Biochemist: This site on the RanBD1 domain of Drosophila RanBP2, an E3 SUMO-protein ligase, mixes greasy and aromatic side chains with charged ones. How does a helical minibinder cover the former while accommodating the latter?

The target sequence is HYDAIVELPDEIVVTTGEENETKLFGERAKLYRYDAESKQWKERGVGEIKVLEHPELQTFRLIMRQEQIHKLVLNMNISASLQMDYMNAQMKSFLWAGYNYAVDAEGKVDTEGVLERLACRFAKEEIASEFLNTVNSCIKRAKA

The starting binder is SERRERIARLREAIREVKRRLAGSGSEEERRELKRILFFLEKQLMIEALLELFKKEDREFWRR

Here is the predicted structure of the unmutated complex.
């Protein structure tokens, strides 16, 4: 018996209107996607990973476009339930999961969102630390 | 290498847990085996990505 049918949003409707959002973080990263069928990680792209805030809606998201062709490879909400952790002791990389409203590896737009397991890595520990601090701040604010 | 050995051990452990799940009749045992499987699969994912990072570094991947 579940009385907790507080309807968690299944997926937040994705928007690409970045002009109305404040950039809280932006640094170059390499993004990877886990392909469960083949049990392999596949590179998804290199570019600026951004943490964005919509100031009126008080929502936050992760956005990344490939740096040369600007293909949208990451578009994911930062919800109160997001779990983002360092992958290992090197302190430069993260592993997380969530619904991604970006194009797939074949370049097809998926407007429905796809649950993906993702990882990213930064060039320096200082950059990774700033990223995690920013994301954790957004998670905390999303709970409020 | 040490990581490849860990990956092999993780795959073996995952196969064993899946085998036990197929034969388990107890709901409590199945629940516990699913917890273990989730943990092992997550660890395998991490080790596999770290192995990919090592290969990229050898191939002159620059940050």
């Amino acid at each position: 018996h579940y009385d907790a049918i507080v309807e968690l949003p299944d997926e937040i409707v994705v928007t690409t209107g970045e002009e109305n959002e404040t950039k809280l973080f932006g640094e170059r990263a390499k993004l990877y996607r886990y392909d469960a069928e083949s049990k392999q990680w596949k590179e998804r792209g290199v570019g600026e990973i951004k943490v964005l805030e919509h100031p009126e809606l008080q929502t936050f998201r992760l956005i990344m476009r490939q740096e040369q062709i600007h293909k949208l490879v990451l578009n994911m909400n930062i919800s109160a339930s997001l779990q983002m952790d360092y992958m290992n002791a090197q302190m430069k990389s993260f592993l997380w999961a969530g619904y991604n409203y970006a194009v797939d590896a074949e370049g097809k737009v998926d407007t429905e969102g796809v649950l993906e397991r993702l990882a990213c890595r930064f060039a320096k520990e200082e950059i990774a630390s700033e990223f995690l601090n920013t994301v954790n701040s957004c998670i905390k604010r999303a709970k409020a | 290498s040490e990581r490849r050995e860990r990956i092999a051990r993780l795959r073996e452990a995952i196969r064993e847990v899946k085998r036990r799940l197929a034969g388990s009749g107890s709901e409590e045992e199945r629940r516990e085996l699913k917890r273990i499987l989730f943990f092992l699969e997550k660890q395998l994912m991490i080790e596999a990505l770290l192995e990919l990072f090592k290969k990229e570094d050898r191939e002159f991947w620059r940050r």

Structural biologist: Every structure and outcome here is computed, not measured. Initially, the binder's second helix lays Met45, Leu49 and Phe53 across the target's strands, while its Glu56 and Asp57 pair with basic residues.

Biochemist: Tell me if Ile36Arg with Met45Ile compromises binding.

Structural biologist: Yes, predicted binding suffers. Binder Ile45 keeps methionine's contacts with target Tyr34, Trp41 and Arg117 but loses Leu95. Position 36 has no lasting target contact, yet neither replacement can be blamed alone.

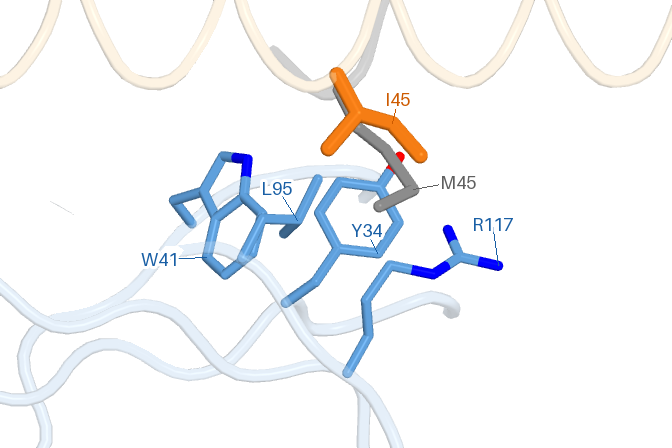
Met45Ile is shown with the old side chain gray, the new one orange, and target Tyr34, Trp41, Leu95 and Arg117 blue. Throughout, dashed lines are the polar contacts of just the one model drawn; the text goes by what most predictions agree on, which may be fewer bonds.

Biochemist: Claim: the Glu5Arg, Leu37Ala, Trp61Gly candidate binds better than the start. Agree or disagree?

Structural biologist: Agree, it is predicted slightly better and becomes the current lead. The binder's tail gives up tryptophan's packing against target Lys30 and Arg121, and the other positions lie outside the interface, so contacts don't explain the gain.

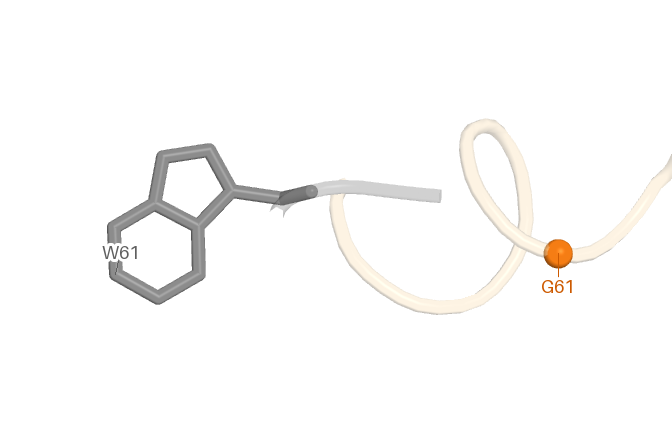
Trp61Gly is shown with the old binder laid onto the new pose.

Biochemist: Good or bad for binding: Met45Ile with Leu49Ala?

Structural biologist: Bad, by prediction, with no reliable placement of the binder. Its Leu49 sits against target Tyr32, Trp41 and Met87 in the current lead, and alanine is probably too short to fill that space, though its effect isn't isolated.

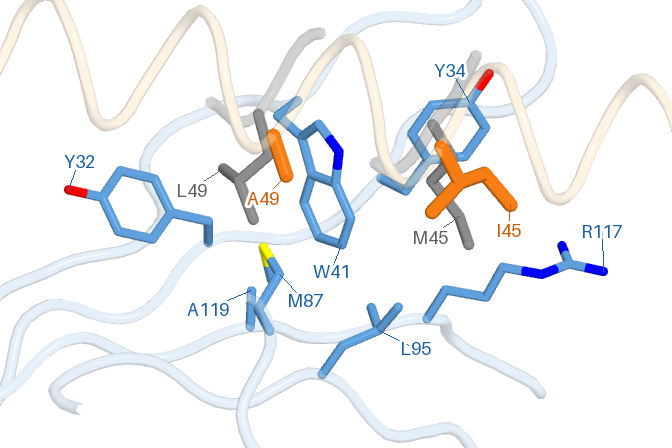
Met45Ile and Leu49Ala are shown with target Tyr32, Tyr34, Trp41 and Met87.

Biochemist: Do Ala48Met and Leu52Phe compromise binding?

Structural biologist: No, modelled binding is about the same, and the current lead stays. Binder Ala48 grazes target Trp41, and methionine only brushes that ring and target Lys39. Phenylalanine at 52 rests on target Tyr32 as leucine does, so extra bulk seems to add little.

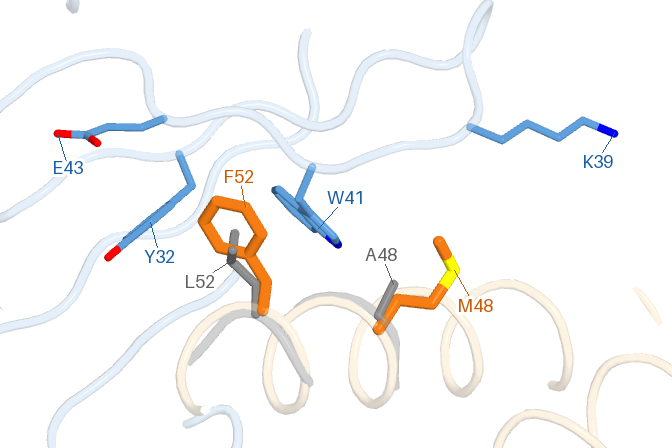
Leu52Phe and Ala48Met are shown with target Tyr32, Lys39, Trp41 and Glu43.

Biochemist: Claim: Ala48Met, Leu49Lys and Leu52Asp improve on the current lead. Agree?

Structural biologist: Disagree; predicted binding is far worse, and the pose is uncertain. Both binder leucines normally cover target Tyr32, with Leu49 also reaching the target's Trp41 and Met87. Charges there would probably have to shed water without adequate compensation.

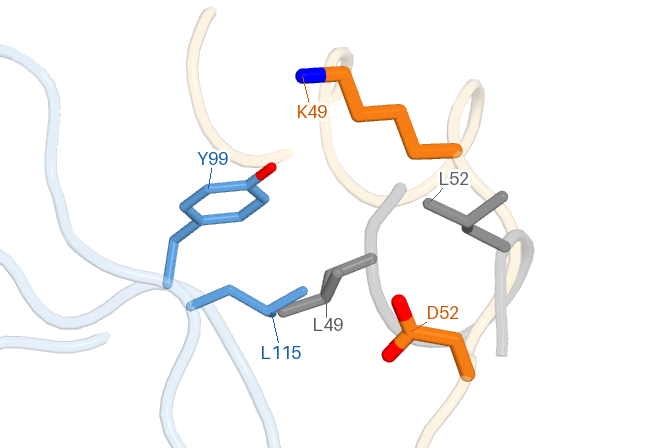
Leu49Lys and Leu52Asp are shown with target Tyr99 and Leu115, the old binder laid onto the new pose.

Biochemist: Good or bad: Arg11Leu, Ile46Pro and Arg62Asn?

Structural biologist: Very bad in the prediction, with no dependable pose. Beforehand, binder Arg11 just grazes target Lys39, binder Ile46 skims target Met87 and Leu95, and position 62 has no stable partner. Proline lacks an amide hydrogen and may disrupt the main binding helix.

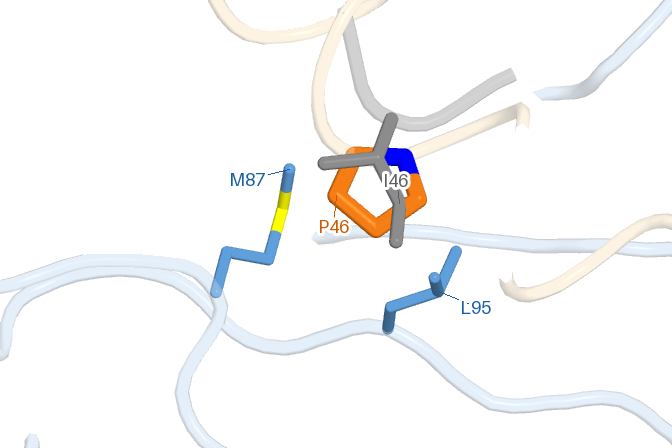
Ile46Pro is shown with target Met87 and Leu95.

Biochemist: Tell me if Glu41Tyr, Met45Phe and Leu50Met compromise binding.

Structural biologist: No, expected binding holds about level, so the current lead stands. Binder Phe45 keeps target Tyr34 and Arg117 and adds Leu95, suggesting room for a ring. Position 50 trades target Met87 and Asn88 for Met91, while binder Tyr41 finds no steady partner.

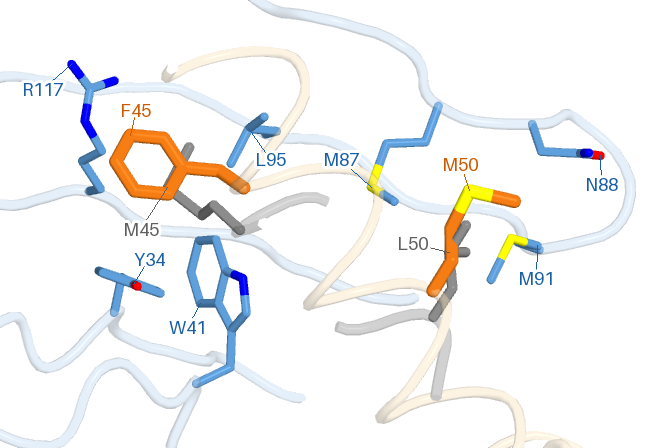
Met45Phe and Leu50Met are shown with target Tyr34, Met87, Asn88, Met91, Leu95 and Arg117.

Biochemist: Claim: Glu41Asp, Met45Ile and Ala48Trp make a better binder. Agree?

Structural biologist: Disagree; this candidate is much worse by prediction, with no trustworthy pose, so it is dropped. Binder Ala48 lies beside target Trp41, where methionine appears to fit but rigid tryptophan may crowd. The accompanying replacements could contribute.

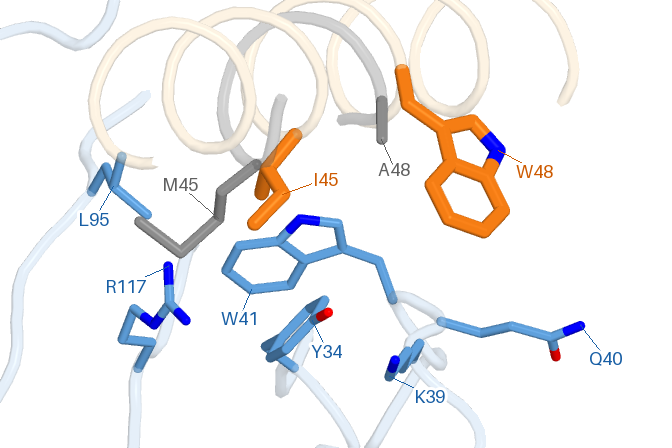
Met45Ile and Ala48Trp are shown with target Tyr34, Lys39, Gln40 and Trp41.

Biochemist: Good or bad for binding: Arg15Ala, Met45Ile and Lys54Ala?

Structural biologist: Good: it is slightly better as modelled, and becomes the current lead. Binder Ile45 retains methionine's contacts with target Tyr34 and Arg117, keeps the backbone hydrogen bond to target Trp41 and adds packing against that residue. The alanines remove positive charges outside the interface, perhaps suiting this basic site, but the credit can't be apportioned.

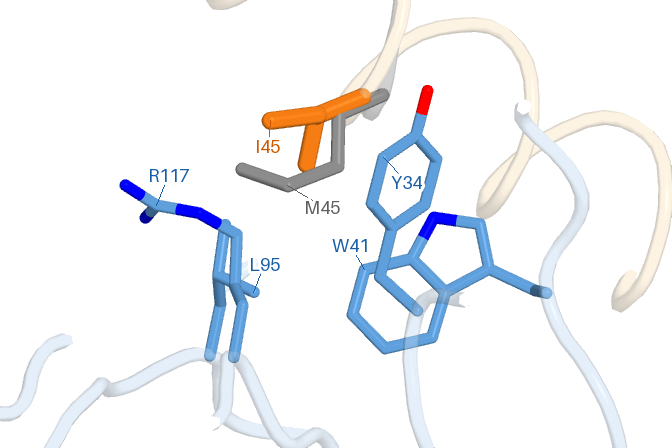
Met45Ile is shown with target Tyr34, Trp41, Leu95 and Arg117.

Biochemist: Does Lys18Glu with Lys42Gln compromise binding?

Structural biologist: It doesn't; predicted binding strengthens greatly, making this the current lead. On the first helix, binder Lys18 faces target Lys39, and glutamate turns that repulsion into a salt bridge. Binder Glu41 also gains a hydrogen bond to target Tyr34. Since binder Gln42 only brushes target Arg117, the charge reversal is the likelier cause, though it isn't isolated.

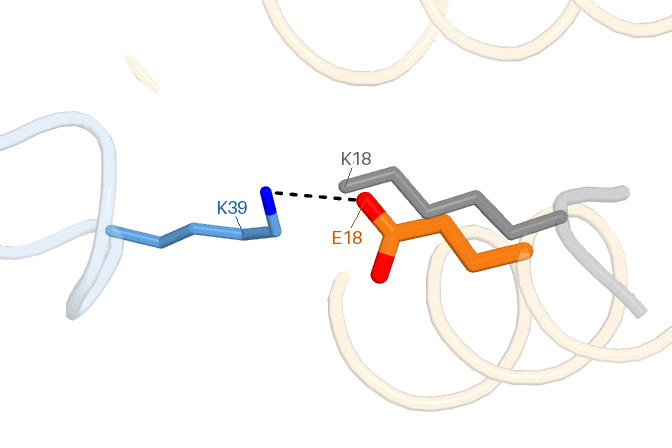
Lys18Glu is shown with target Lys39.

Biochemist: Claim: Phe38Tyr with Phe53Met binds better. Agree?

Structural biologist: Disagree; computed binding is worse. Position 38 skims target Arg117 either way. Binder Met53 still meets target Tyr32, Ser93 and Arg121, so contacts explain little; perhaps a flat ring fits more snugly.

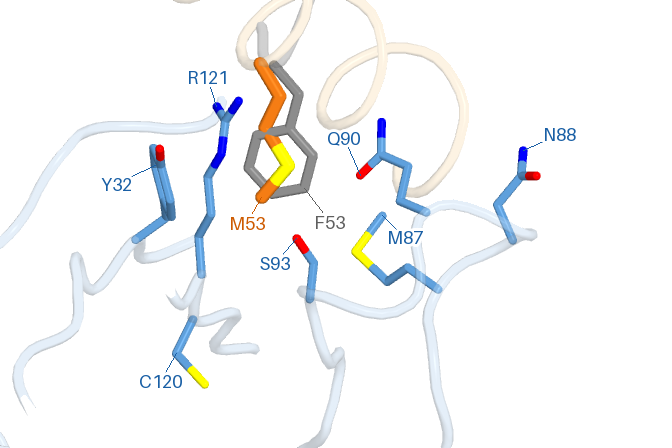
Phe53Met is shown with target Tyr32, Ser93 and Arg121.

Biochemist: Good or bad: Arg11Leu, Phe39Val and Lys55Glu?

Structural biologist: Neither, by prediction, so none is kept. Binder position 11 exchanges a hydrogen bond to target Lys39's backbone for packing against that residue, possibly an even trade. The other two make no lasting contact.

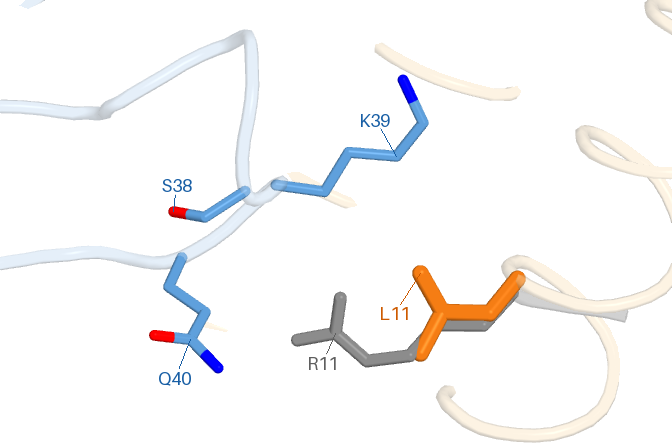
Arg11Leu is shown with target Ser38, Lys39 and Gln40.

Biochemist: Tell me if Ser26Asp with Arg63Gln compromises binding.

Structural biologist: No, modelled binding is about equal, and the current lead stays. Both occupy binder loops: position 26 has no steady partner, and glutamine at 63 still grazes target Lys92, losing only faint contacts with target Phe122 and Ala123.

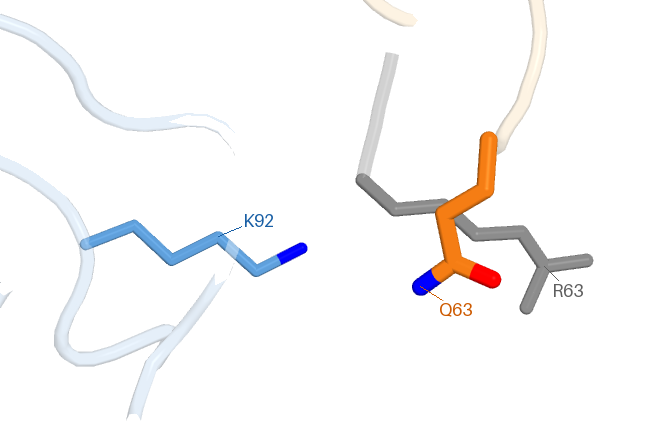
Arg63Gln is shown with target Lys92, the old binder laid onto the new pose.

Biochemist: Claim: Arg11Leu, Ile45Arg and Arg62Asn improve binding. Agree?

Structural biologist: Disagree; predicted binding is worse. Binder Arg45 loses packing against target Trp41 and Leu95 and brings positive charge beside target Arg117. The salt bridge from binder Glu18 also disappears. These changes plausibly outweigh removing binder Arg62's repulsion with target Lys30.

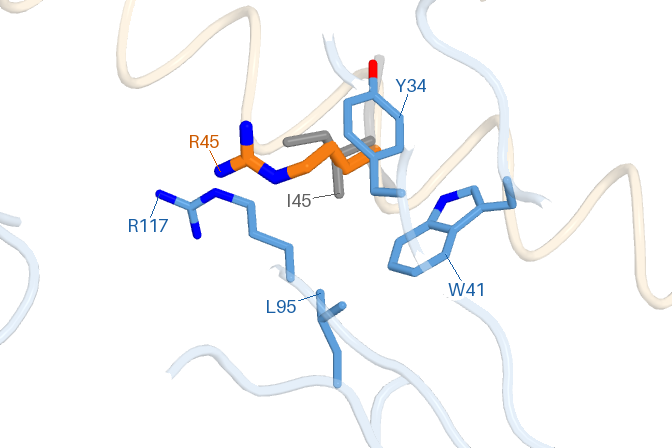
Ile45Arg is shown with target Tyr34, Trp41, Leu95 and Arg117.

Biochemist: Which candidate is best overall?

Structural biologist: The one carrying Glu5Arg, Arg15Ala, Lys18Glu, Leu37Ala, Lys42Gln, Met45Ile, Lys54Ala and Trp61Gly. It is predicted to bind far better than the start, with a confidently modelled interface.

Its sequence is SERRRRIARLREAIAEVERRLAGSGSEEERRELKRIAFFLEQQLIIEALLELFAKEDREFGRR

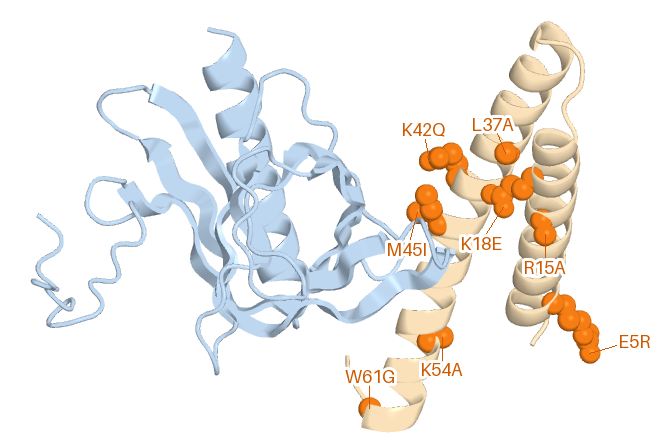
The final complex shows the target pale blue, the binder pale orange, and side chains differing from the start as orange spheres.

Biochemist: What does this target want from a binder?

Structural biologist: The predictions favor a hydrophobic helical face: a nonpolar residue at 45 against target Tyr34 and Trp41, leucine at 49 against target Trp41 and Met87, greasy side chains at 50 and 52, and phenylalanine at 53 beside target Tyr32. Around it they favor acids, with binder Glu18 and Glu41 meeting target Lys39, and binder Glu56 and Asp57 meeting the target's Lys30 and Arg121 patch. Although replacements come in groups, the predictions argue against charges at 45, 49 or 52, alanine at 49, proline at 46, tryptophan at 48, and lysine at 18.